# Design review: a minibinder for coenzyme PQQ synthesis D

The target was coenzyme PQQ synthesis D from Herpetosiphon, possibly a single domain of the protein. Its site comprised a strand available for backbone pairing, a largely hydrophobic surface between helices, and a sheet face bearing nonpolar and charged side chains.

Target sequence: MNEHAPQRFVRDPAIVTRSIGSETVLVPVRPNTAALNAIFALNETAALVWQALATPQSLAELIDLVCAEYDVEPRAAQADLIPLLESMLEAAVIQEVA

Starting binder, 94 residues: RRRRRRRRRRRFGLVRLEFEIEGEEEEEEEEEEVEAFELLLELAQNPDVEIEMSRTREDGVEYWNLRIRRPPPDGSGSYEYEYTFTFRAKPPVR

All structures and binding effects described here were computed, not measured in a laboratory. Each variant was made from the best design so far, called the reference, and compared with it. Binder residues are spelled out (leucine 14), while three-letter names (Leu42) belong to the target.

## 1. Binder positions 4 and 14

The mutations were arginine 4 to lysine and leucine 14 to phenylalanine. The loop arginine had grazed target Ala68, while the leucine, on the first strand, lay against Leu42, Leu84, Ser87 and Met88.

This variant was a better predicted binder than the start and became the reference. The phenylalanine kept those contacts and added Phe40, Ala91 and Val93; the lysine had no steady partner. The larger ring probably filled the hydrophobic site more fully, although the mutations were not separated.

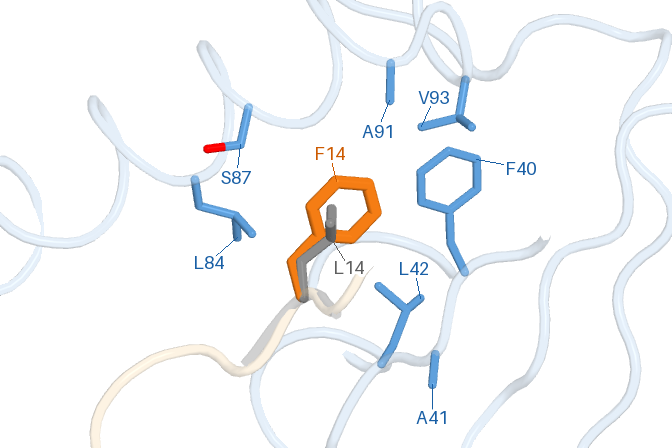
Leucine 14 to phenylalanine, old side chain gray and new orange, with target residues including Phe40, Leu42, Leu84 and Val93 in blue. Only one of the repeated predictions is pictured each time, with dashes for its possible hydrogen bonds; some don't hold up in repeat predictions, and the text doesn't count them.

## 2. Binder positions 45, 52 and 87

This variant changed glutamine 45 to histidine, glutamate 52 to aspartate and phenylalanine 87 to tryptophan. The helix glutamine had touched target Val16; on the strands, the glutamate brushed Ile20 and the phenylalanine met Ile39.

Next to the reference, it was predicted to bind far worse. The histidine touched Val29 instead, the aspartate made no lasting contact, and the tryptophan stayed on Ile39. Either new ring may have fitted poorly.

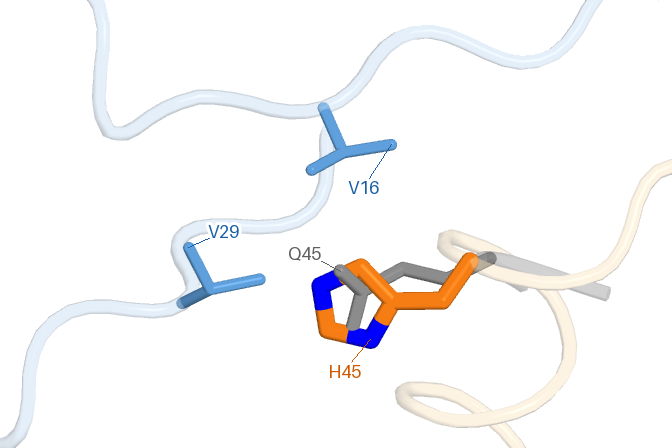
Glutamine 45 to histidine, with target Val16 and Val29.

## 3. Binder positions 44 and 45

The helix received alanine 44 to glutamine and glutamine 45 to isoleucine. The alanine's backbone had hydrogen-bonded to target Arg18, and its neighbor rested on Val16.

In silico, this looked like a large downgrade. Glutamine 44 took over Val16 but lacked the Arg18 bond, and the isoleucine found no partner. Extra bulk at position 44 may have unseated the helix.

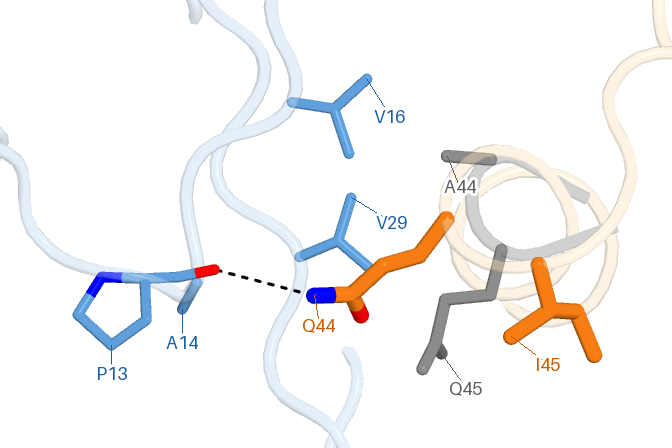
Alanine 44 to glutamine and glutamine 45 to isoleucine near target Val16 and Val29, with the old binder overlaid on the new pose.

## 4. Binder positions 12 and 18

Phenylalanine 12 to leucine came with glutamate 18 to lysine. The loop phenylalanine had nestled among target Thr45, Ala46, Val49, Val66, Asp80, Leu81 and Leu84; the strand glutamate skimmed Ala38.

With these mutations, the binder was expected to bind far less avidly. The leucine missed Val49 and Val66, and the lysine only brushed Leu36 and Asn37. The smaller side chain probably underfilled the pocket between the helices.

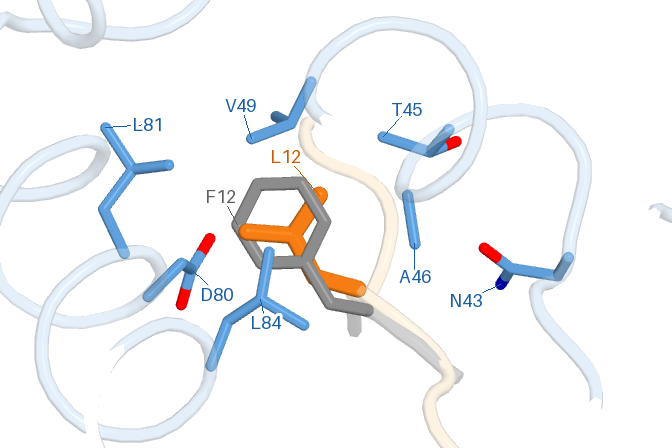
Phenylalanine 12 to leucine, with target Thr45, Val49, Leu81 and Leu84.

## 5. Binder positions 15 and 16

The first strand received valine 15 to threonine and arginine 16 to leucine. The valine's backbone had paired with target Ala41; the arginine lay on Ala38 and Phe40 and bonded to the Ala35 backbone.

The pair left predicted affinity about unchanged and was not kept. Strand pairing and packing survived, while the Ala35 bond disappeared, suggesting that this bond was dispensable.

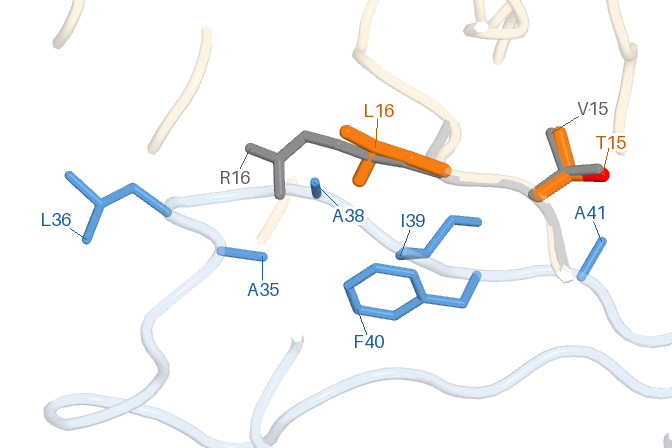
Valine 15 to threonine and arginine 16 to leucine, with target Ala35, Ala38, Phe40 and Ala41.

## 6. Binder positions 12, 17 and 34

The mutations were phenylalanine 12 to tyrosine, leucine 17 to methionine and valine 34 to threonine. The phenylalanine had occupied the helical pocket, the leucine paired with target Ile39 and touched Ala41, and the helix valine grazed Asn37.

The result was a large predicted affinity loss. The tyrosine lost Val66, the methionine preserved the leucine's contacts, and the threonine bonded to Asn37. Burying a hydroxyl among nonpolar pocket residues was a plausible cost.

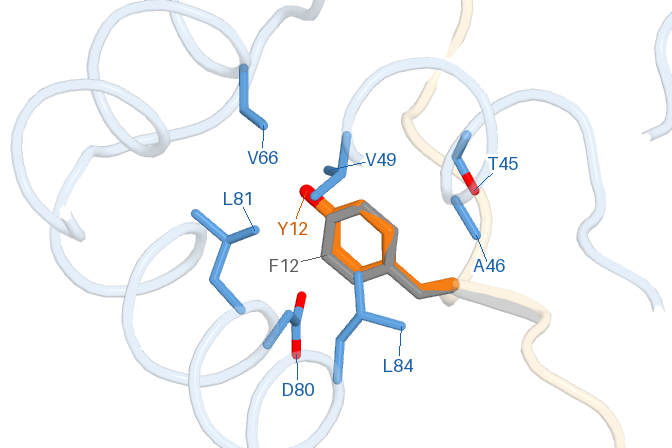
Phenylalanine 12 to tyrosine, with target Val49, Val66, Asp80 and Leu84.

## 7. Binder positions 13 and 46

Glycine 13 to glutamine accompanied asparagine 46 to glutamate. Both original residues had made backbone hydrogen bonds, the strand glycine to target Asn43 and the loop asparagine to Arg18.

The variant was a worse predicted binder than the reference. Those bonds persisted, and the glutamine added packing against Asn43, but the binder's helix lost contacts with Val16 and Val27. A side chain at position 13 may have strained the backbone.

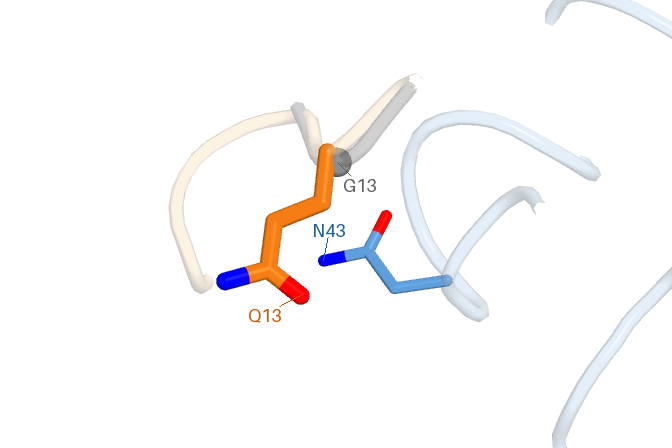
Glycine 13 to glutamine, with target Asn43.

## 8. Binder positions 46 and 49

Asparagine 46 to glutamate was next combined with valine 49 to tyrosine. Both loop residues had held target Arg18 through their backbones.

Compared with the reference, the variant bound worse in the model. Both bonds remained, but the glutamate formed no salt bridge with Arg18, and phenylalanine 37 left Val27 and Pro28 for Ala38. The contacts offered no clear explanation.

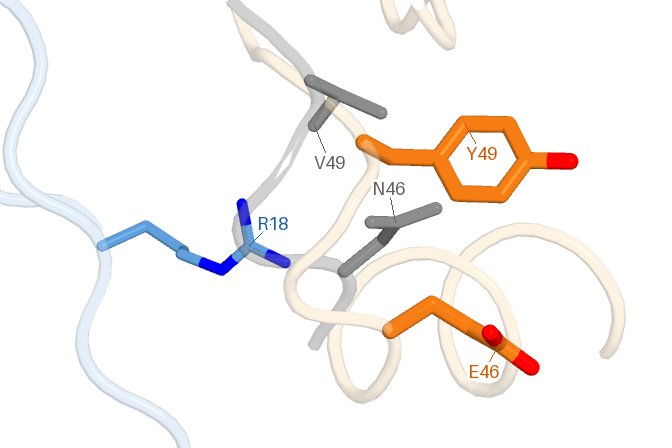
Asparagine 46 to glutamate and valine 49 to tyrosine, with target Arg18.

## 9. Binder positions 7, 45 and 55

This variant changed arginine 7 to tryptophan, glutamine 45 to tryptophan and arginine 55 to leucine. Arginine 7 had skimmed target Tyr70 and Asp71, the glutamine touched Val16, and arginine 55 formed a salt bridge from the second strand to Glu23.

Computationally, this was a steep downgrade. Tryptophan 7 gained packing around Val66 and Tyr70 and bonds to Asp71 and Asp80, while tryptophan 45 added Val29. Losing the salt bridge, or crowding the helix, may have outweighed these gains.

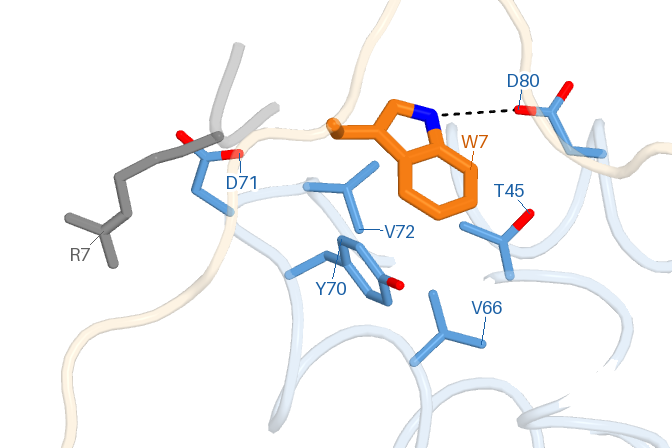
Arginine 7 to tryptophan near target Val66, Tyr70, Asp71 and Asp80, with the old binder overlaid on the new pose.

## 10. Binder position 13

The sole mutation was glycine 13 to valine, where the backbone had paired with target Asn43.

With valine, the binder was expected to bind less avidly. The hydrogen bonds held and the side chain touched Asn43, as glutamine had. Both results suggested that this strand entrance suited glycine, which adopts backbone angles difficult for other residues.

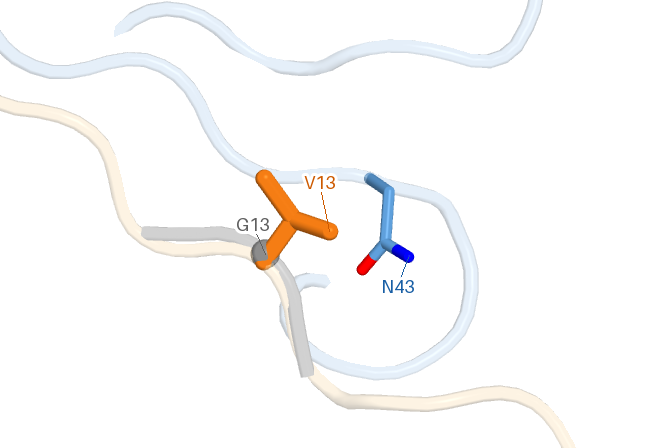
Glycine 13 to valine, with target Asn43.

## 11. Binder position 64

Tryptophan 64 to arginine altered the third strand, where the ring had rested on target Glu23 and Ala41.

The mutation kept predicted affinity about level, and the reference stood. The arginine replaced that packing with a salt bridge to Glu23, apparently an even exchange in this design.

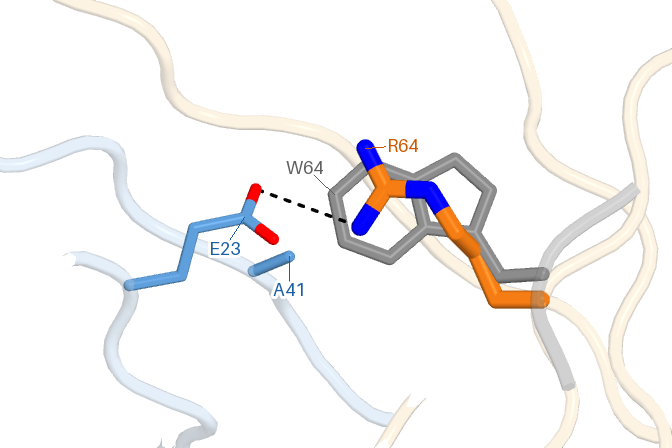
Tryptophan 64 to arginine, with target Glu23 and Ala41.

## 12. Binder position 11

Arginine 11 to glutamine changed a loop residue whose backbone had bonded to target Asn43 and Thr45.

The prediction was approximate parity, and the mutation was dropped. Both bonds remained, so the positive charge probably contributed little.

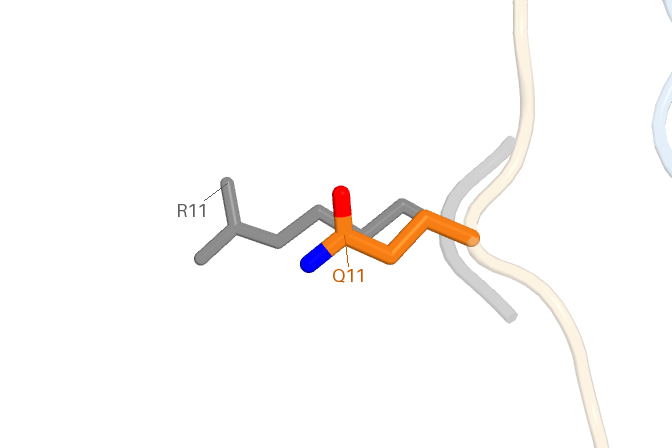
Arginine 11 to glutamine, with no target residue close enough to be drawn.

## 13. Binder positions 15 and 51

Valine 15 to alanine came with isoleucine 51 to valine. Valine 15 had paired with target Ala41, and the second-strand isoleucine lay across Arg18 and Ile20.

This variant was a far worse predicted binder than the reference. The Ala41 pairing held, but valine 51 no longer reached Arg18, and alanine 44 lost its bond to that residue. Reduced packing and alanine's weaker preference for strands may both have contributed.

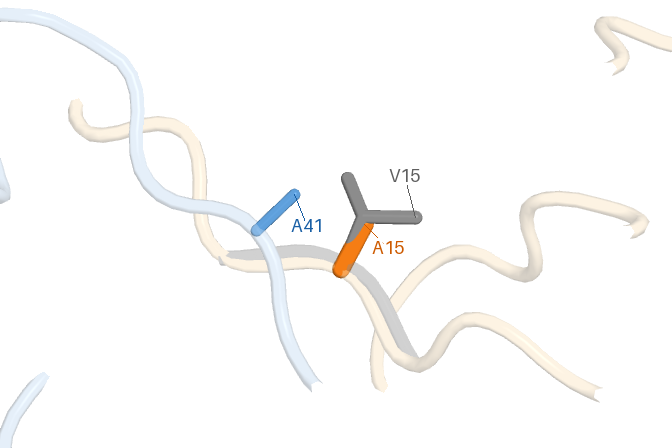
Valine 15 to alanine, with target Ala41.

## 14. Binder positions 12 and 14

The mutations were phenylalanine 12 to leucine and phenylalanine 14 to leucine. The rings had occupied adjoining hydrophobic patches that shared target Leu84.

Against the reference, the variant was predicted to bind far worse. Leucine 12 lost Ala46, Val49 and Val66, while leucine 14 retained only Phe40, Leu42 and Met88. As variants 1 and 4 suggested, these sites seemed to need size as well as hydrophobicity.

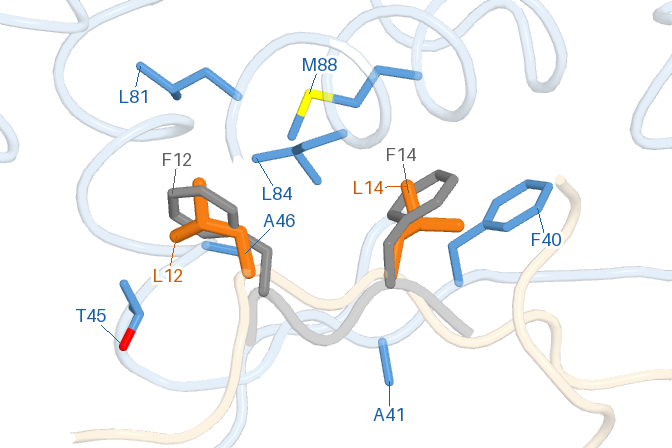
Phenylalanines 12 and 14 to leucine, with target Phe40, Thr45, Leu81, Leu84 and Met88.

## 15. Binder positions 15, 51 and 92

This variant changed valine 15 to threonine, isoleucine 51 to leucine and proline 92 to leucine. The valine had paired with target Ala41, the isoleucine covered Arg18 and Ile20, and the proline, near the C terminus, lacked a steady partner.

In silico, it looked like an upgrade and became the reference. Positions 15 and 51 kept their contacts, while leucine 92 reached Phe40. That added hydrophobic contact may have helped, but none of the three mutations was tested alone.

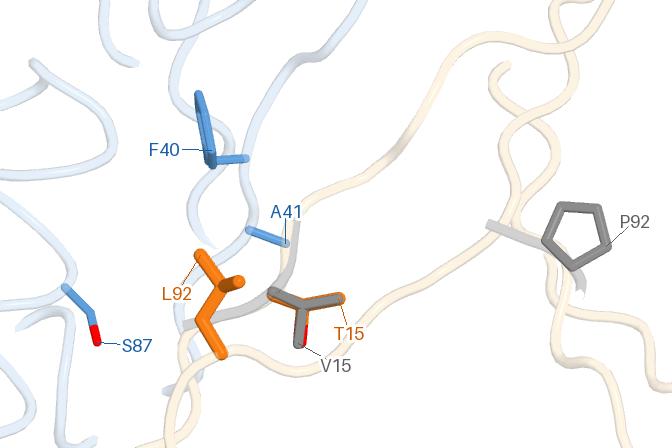
Valine 15 to threonine and proline 92 to leucine, with target Phe40, Ala41 and Ser87.

## 16. Binder position 64

Tryptophan 64 to arginine was applied to the new reference, in which the ring still touched target Glu23 and Ala41.

With arginine, the binder was expected to bind more avidly, and this became the reference. The Glu23 salt bridge formed again, and the binder's helix gained contacts with Pro28 and Ile39. Charge pairing plausibly suited this spot, but the same bridge had brought no gain in variant 11, so the benefit apparently depended on the surrounding sequence.

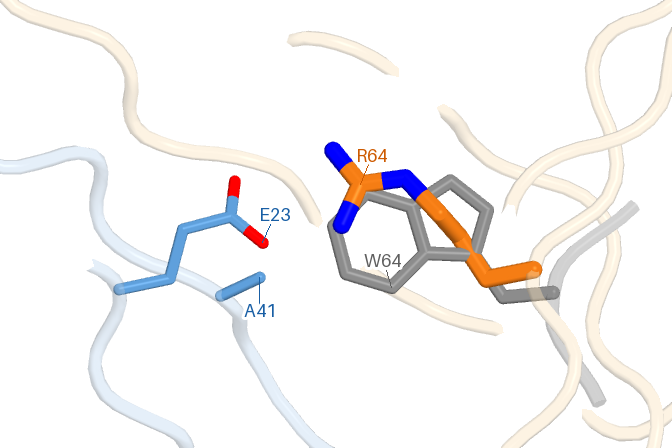
Tryptophan 64 to arginine, with target Glu23 and Ala41.

## 17. Binder position 11

Arginine 11 to lysine retained the charge on a residue whose backbone had held target Asn43 and Thr45.

The mutation left modelled affinity essentially unchanged and was not adopted. The same bonds formed, as with glutamine, again suggesting that the backbone did the work.

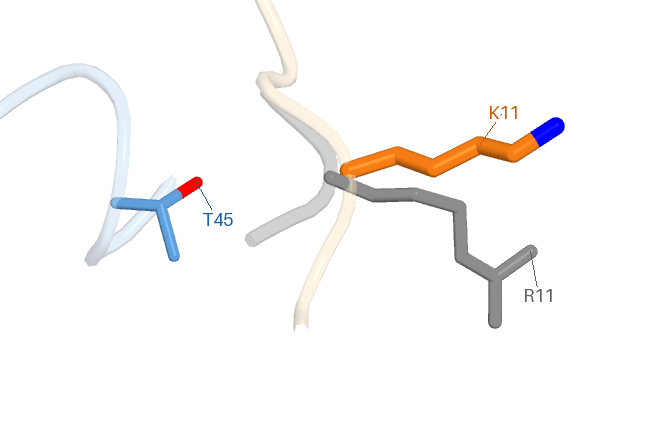
Arginine 11 to lysine, with target Thr45.

## 18. Binder positions 10, 29 and 41

The mutations were arginine 10 to tyrosine, glutamate 29 to serine and leucine 41 to valine. The loop arginine had grazed target Thr45 and Tyr70; on the helix, the glutamate lacked steady contacts and the leucine touched Val27 and Val29.

Predicted affinity came out near parity, so the reference stayed. The tyrosine lay against Thr45, Val66, Tyr70 and Val72 and bonded to Asp80, the serine remained unengaged, and the valine lost Val27. Gains and losses may have cancelled.

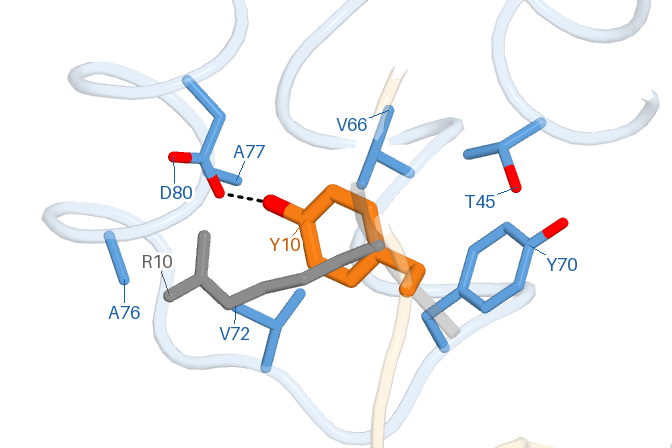
Arginine 10 to tyrosine, with target Thr45, Val66, Tyr70, Val72 and Asp80.

## The best design and what the target favored

Variant 16 was the best design, predicted to bind far better than the start, with a confidently modelled interface. It carried lysine 4, phenylalanine 14, threonine 15, leucine 51, arginine 64 and leucine 92.

Final sequence: RRRKRRRRRRRFGFTRLEFEIEGEEEEEEEEEEVEAFELLLELAQNPDVELEMSRTREDGVEYRNLRIRRPPPDGSGSYEYEYTFTFRAKPLVR

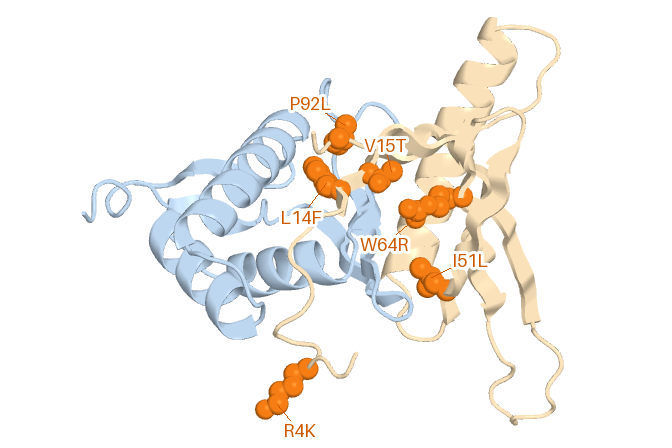
The final complex, target pale blue and binder pale orange, with side chains that differ from the start as orange spheres.

The predictions favored a binder strand paired through positions 13, 15 and 17 with target Asn43, Ala41 and Ile39. Glycine suited position 13, flanked by phenylalanines 12 and 14 in the hydrophobic sites. Position 11 accepted arginine, glutamine or lysine.

Around that core, the favored design placed phenylalanine 37 against target Val27 and Ile39, leucine 51 across Arg18 and Ile20, and leucine 92 on Phe40. The backbones of positions 44, 46 and 49 held Arg18, while arginines 55 and 64 paired with Glu23.

The predictions argued against leucine or tyrosine at position 12, larger residues at 13, smaller ones at 14, 15 and 51, glutamate at 46, and replacing alanine 44, glutamine 45 or arginine 55. Of these warnings, only that for position 13 rested on an isolated mutation. Extra aromatic contacts near target Tyr70 brought no net predicted gain in the combinations tried.